Mutating a Minibinder Against a Cupredoxin-like Protein

The target, a putative cupredoxin-like copper-binding protein from Phreatobacter: MLKTLRMALVATAALLSTATLAHGPDAAGEAGNRAQVNKTIEIRMVEQNGRMLFQPPEITISRGDTVLFIVRNAGELEHEMVIDTLEGNQRHKLQMQANPDMEHADPNAVRVESKKNGEIIWKFTHSGVFEYACLIPGHYEAGMHGRINVR

The starting binder, 92 residues long: MTARERAERAARILEESVRWRVRRTHRRLDALAADSISPEELRRKRRRVERLGRRFERVSEILVDLPGDLGERLIRALFIGVEPAFARVPAE

The site is largely loops. Binder helix 1 lies along target M96, Q97, P100, D101 and P137, while helix 3 meets target G50, M52, L77 and E78. All structures and binding outcomes here are computed predictions, not measurements. Each step mutates the reference, meaning the best design so far.

Problem: Binder I13 rests against target G138 and E141. What does I to H at position 13 do?

Solution: Predicted affinity decreases sharply, and the binder cannot be placed reliably. A polar ring may be a poor substitute for an aliphatic side chain here.

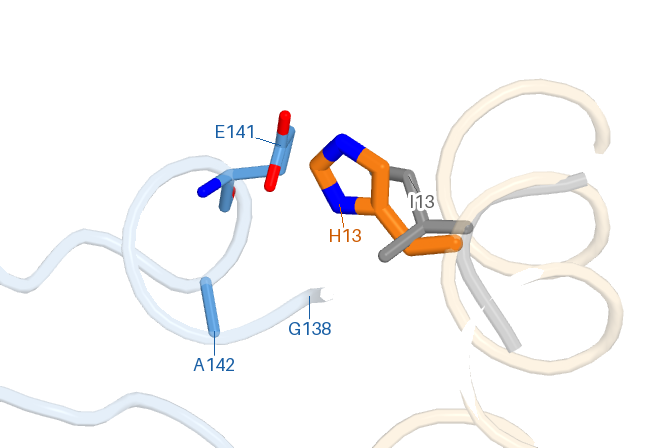
I to H at position 13, overlaid on the reference pose by target G138, E141 and A142, with the old side chain gray, the new orange and target residues blue. These views use one predicted model apiece and draw its polar contacts as dashes; the discussion ignores those that don't recur across predictions.

Problem: Binder R21 grazes target I136, R24 packs against target P100 and hydrogen-bonds to its backbone, and A77 has no lasting contact. What follows from R to H at position 21, R to Y at 24 and A to G at 77?

Solution: The variant scores far below the reference. Its placement is uncertain, and no single mutation can be blamed.

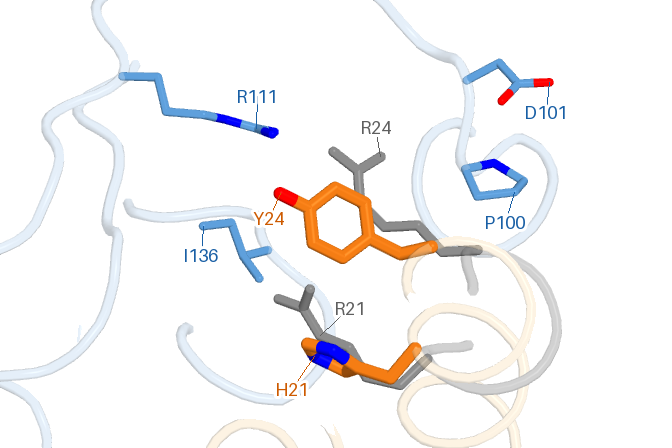
R to Y at position 24 and R to H at 21, with target P100, D101, R111 and I136.

Problem: Binder F79 touches target M52 and G138, and binder E83 touches target L77 and E78. What about F to S at position 79 and E to K at 83, plus R to A at 24 beside target P100?

Solution: They are predicted to weaken binding greatly, leaving no dependable pose. Removing two large side chains plausibly costs packing.

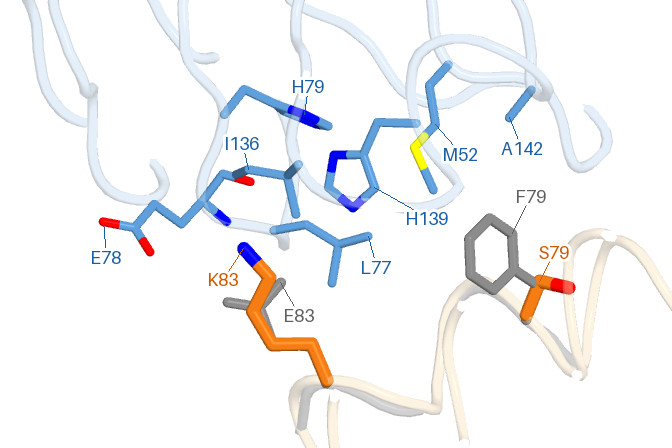
E to K at position 83 and F to S at 79, overlaid near target M52, L77, E78 and H139.

Problem: Binder E83 sits near another negative charge, target E78. How does E to T at position 83 fare?

Solution: It underperforms badly in silico, with no settled placement. Glutamate's reach or hydrogen bonding may outweigh any repulsion.

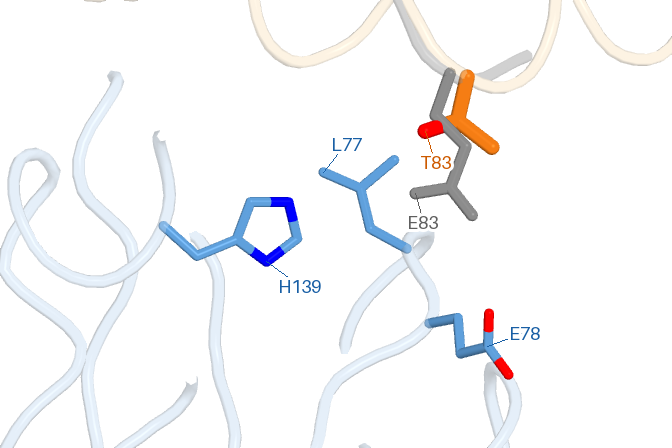
E to T at position 83, overlaid near target L77, E78 and H139.

Problem: Binder R24 holds target P100 but lies near positively charged target R111. What does R to H at position 24 do?

Solution: It is computed to be highly unfavorable, and the pose becomes uncertain. Perhaps the shorter ring cannot reproduce arginine's hold on the loop.

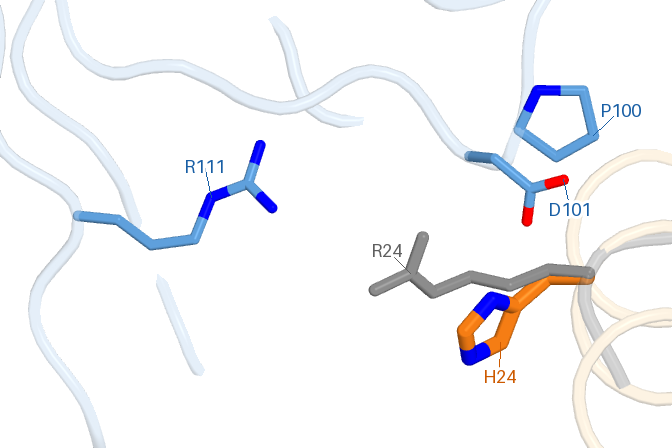
R to H at position 24, overlaid near target P100, D101 and R111.

Problem: Binder S17 hydrogen-bonds to the backbone of target P137. What if S to A at position 17 joins R to A at 24 and E to Q at 83, beside target P100 and L77 respectively?

Solution: Predicted affinity decreases steeply. No trustworthy contacts emerge, and the individual effects cannot be separated.

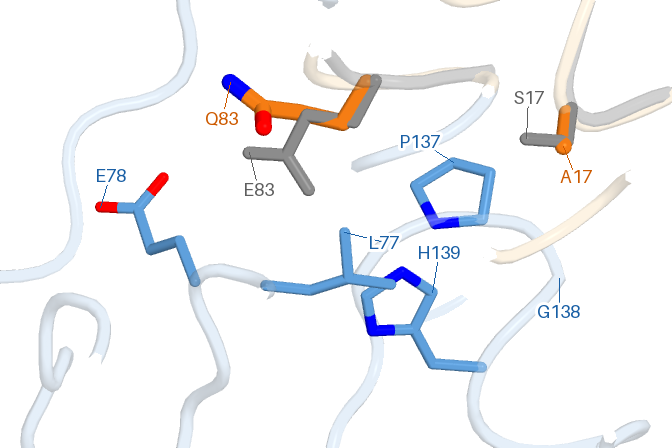
E to Q at position 83 and S to A at 17, overlaid near target L77, E78 and P137.

Problem: Binder R24 and E83 touch target loops, whereas A77 makes no regular contact. What comes of R to Q at position 24, A to L at 77 and E to A at 83?

Solution: This set scores far below the reference and finds no convincing pose. Losing both long, charged side chains may be responsible.

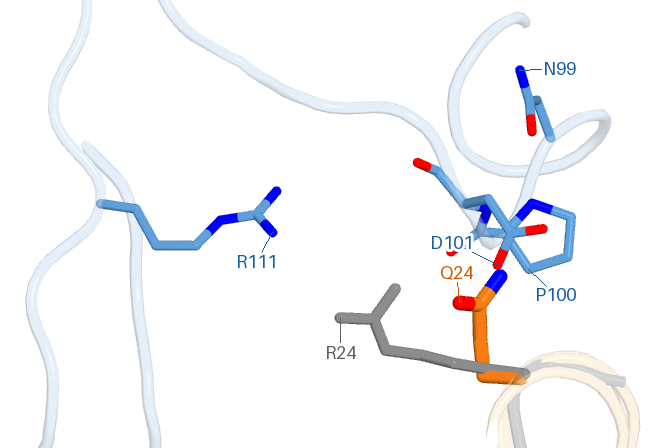
R to Q at position 24, overlaid near target N99, P100, D101 and R111.

Problem: Binder R23 hydrogen-bonds to the backbone of target Q97, R27 forms a salt bridge with target D101, and I80 brushes target M52 and L77. How do R to L at position 23, R to Q at 27 and I to V at 80 fare?

Solution: Together they are predicted to weaken binding severely. The pose is unresolved, so the loss of those polar links is only a possible cause.

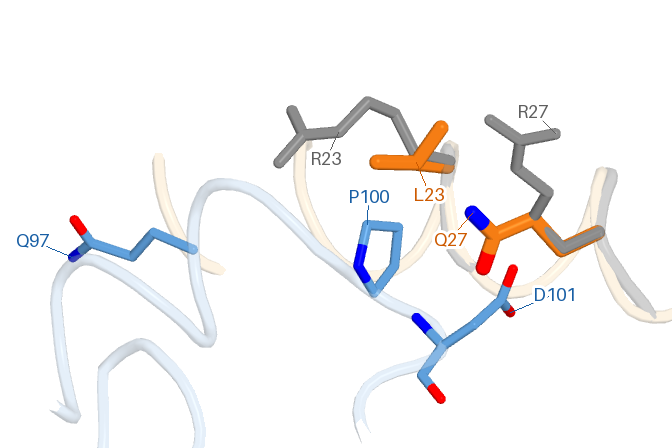
R to Q at position 27 and R to L at 23, overlaid near target Q97, P100 and D101.

Problem: Binder R24, R27 and P84 contact target P100, D101 and L77 respectively. What about R to H at position 24, R to K at 27 and P to N at 84?

Solution: The variant greatly underperforms in silico and lacks a reliable pose. The histidine, damaging by itself, could suffice to explain this.

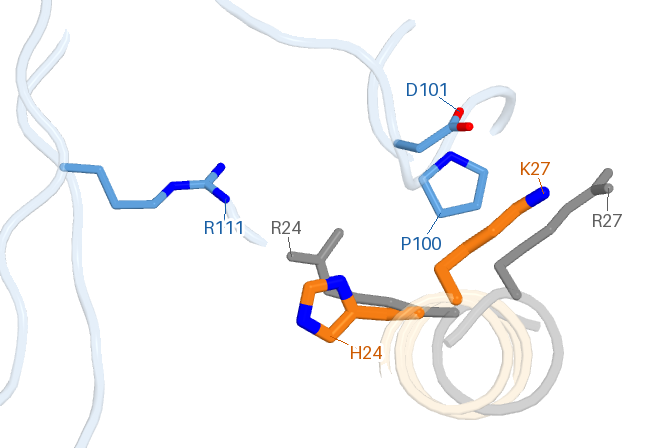
R to H at position 24 and R to K at 27, with target P100, D101 and R111.

Problem: The reference is still the starting binder, its R24 hydrogen-bonded to target P100. What does R to L at position 24 do?

Solution: Predicted affinity decreases. Leucine packs against target P100 and D101, while binder R27 loses its packing on that aspartate. Nonpolar contact apparently replaces only part of what arginine supplies.

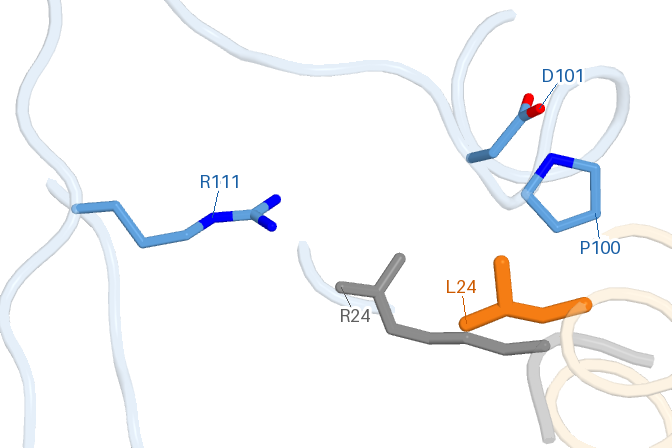
R to L at position 24, with target P100, D101 and R111.

Problem: Binder L14 has no persistent contact, R76 touches target G50 near target R51, and P84 rests on target L77. What follows from L to I at position 14, R to F at 76 and P to R at 84?

Solution: The variant scores above the reference and replaces it. Binder F76 packs against target G50 and A142, R84 forms a salt bridge with target E76, and I14 stays out of the interface. Binder E72 also pairs with target R51. Relieved repulsion and new charge pairs probably help, though no mutation is isolated.

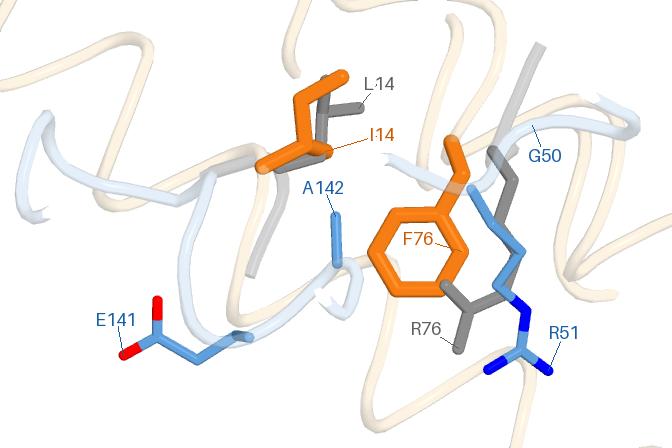
R to F at position 76 and L to I at 14, with target G50, R51, E141 and A142.

Problem: In this reference, binder S17 still hydrogen-bonds to the backbone of target P137. What does S to A at position 17 do alone?

Solution: It is predicted to strengthen binding and is carried forward. Alanine nestles against the proline, and binder F76 gains contact with target R51. The serine's hydrogen bond may not have repaid the cost of taking its hydroxyl out of water.

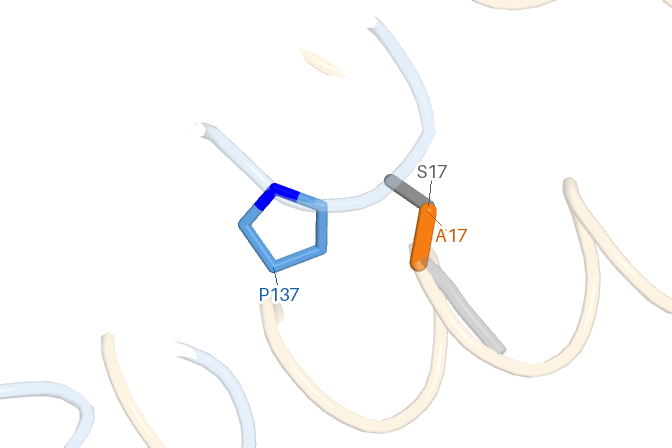
S to A at position 17, with target P137.

Problem: Binder W20 hydrogen-bonds to the backbone of target M96 and lies against target Q97, P100 and P137. How does W to M at position 20 compare?

Solution: Predicted affinity is about unchanged, so the reference stays. Methionine keeps target Q97 and P137, but backbone hydrogen bonds from binder positions 20, 23 and 24 disappear. New packing of binder I80 against target G50, R51 and M52 may compensate.

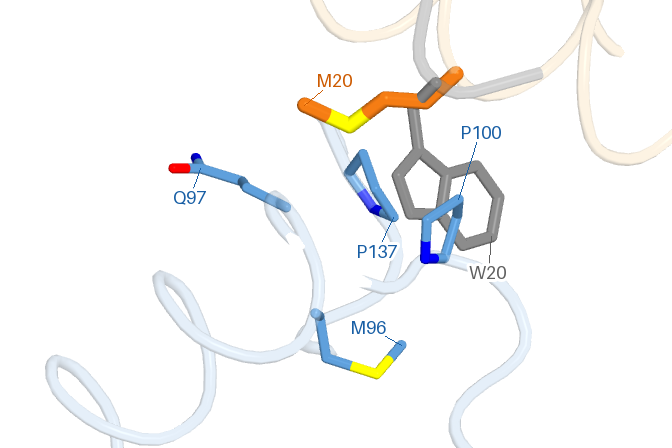
W to M at position 20, with target M96, Q97, P100 and P137.

Problem: Binder R21 only skims target I136. What comes of R to Q at position 21?

Solution: It outperforms the reference in silico and is kept. Glutamine has no stable target contact, but binder W20 now reaches target I136, and binder R24 trades its backbone hydrogen bond for a salt bridge with target E78. The benefit seems indirect, through rearranged neighbors.

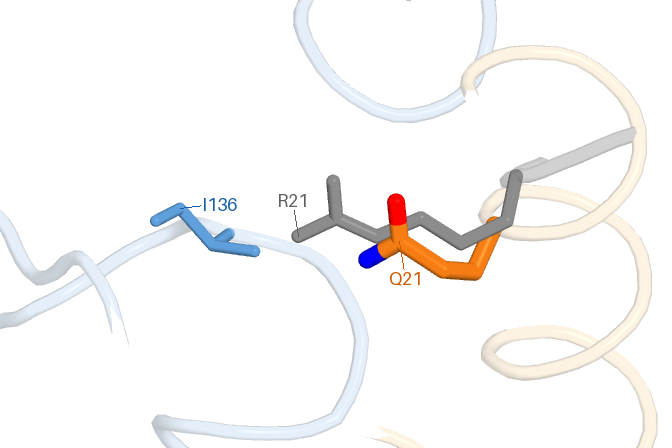
R to Q at position 21, with target I136.

Problem: Binder F79 now sits against target M52, G138 and H139. What does F to L at position 79 do?

Solution: It is computed to be strongly unfavorable. Leucine loses target H139, and binder I80 slips off target G50, R51 and M52. The broad ring likely helps seat helix 3.

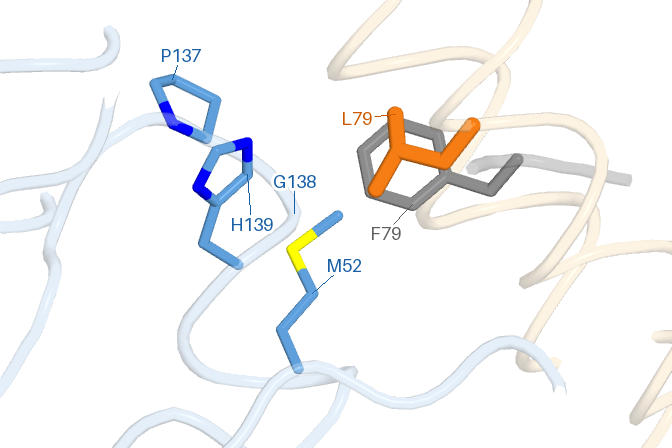
F to L at position 79, with target M52, P137, G138 and H139.

Problem: Binder W20 spans target Q97, P100, I136 and P137 while hydrogen-bonding to target M96. How does W to F at position 20 fare?

Solution: It scores below the reference. Phenylalanine retains only target P100 and P137. Since methionine also lacks the hydrogen bond yet is tolerated in an earlier reference, lost packing, perhaps against target Q97, is the likelier cause.

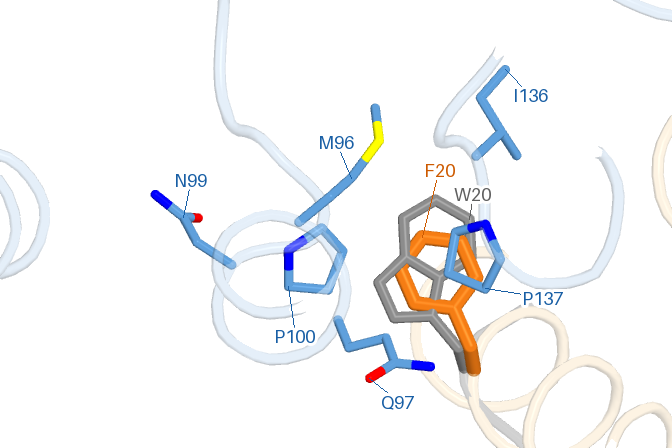
W to F at position 20, with target M96, Q97, P100, I136 and P137.

Problem: Binder E83 touches target L77 and now hydrogen-bonds to target H139. What follows from E to R at position 83?

Solution: Predicted affinity decreases sharply. Arginine keeps target L77 and forms a salt bridge with target E78, but loses the bond to the histidine. As threonine also does poorly, this position seems to need a hydrogen-bond acceptor with glutamate's reach.

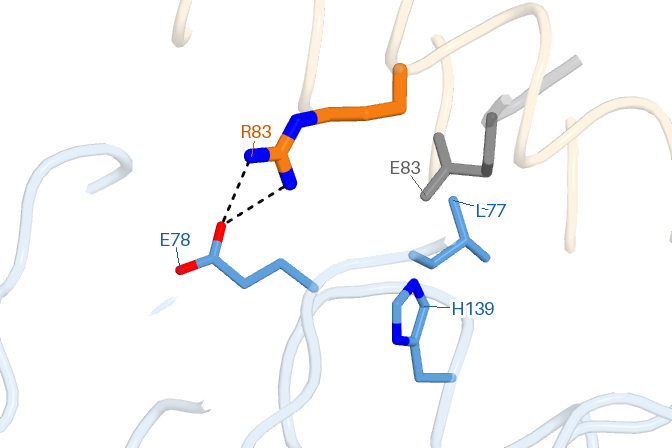
E to R at position 83, with target L77, E78 and H139.

The best design carries L to I at position 14, S to A at 17, R to Q at 21, R to F at 76 and P to R at 84. It scores far above the start, with a confidently predicted interface.

Its sequence: MTARERAERAARIIEEAVRWQVRRTHRRLDALAADSISPEELRRKRRRVERLGRRFERVSEILVDLPGDLGERLIFALFIGVERAFARVPAE

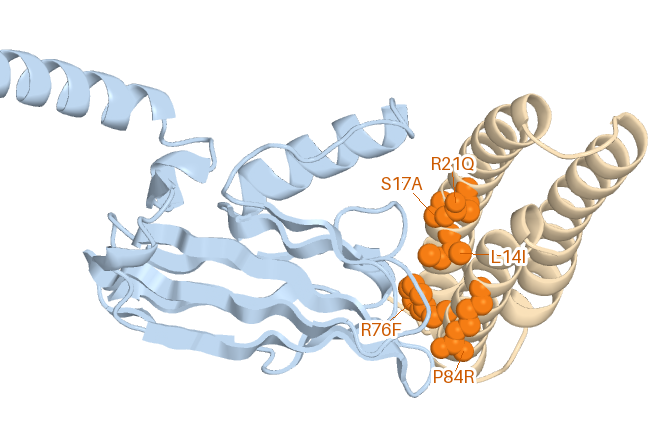
The final complex, with the target pale blue, the binder pale orange and side chains that differ from the start as orange spheres.

What does this target want? On binder helix 1, the predictions favor aliphatic I13 against target E141, small nonpolar A17 against target P137, and W20 spanning target Q97 and P137, with methionine tolerated there. They prefer glutamine to arginine at position 21, and arginines at 24 and 27 to pair with target E78 and D101.

On helix 3, they favor aromatic F79 over target M52, G138 and H139, and E83 hydrogen-bonded to that histidine, with I80 supplying nonpolar packing around target M52. Binder F76 near target A142 and R84 pairing with target E47 and E76 are supported only as part of a combined step. The predictions argue against histidine at 13, phenylalanine at 20, leucine at 79, and replacing binder R24 or E83 merely because a like charge lies nearby.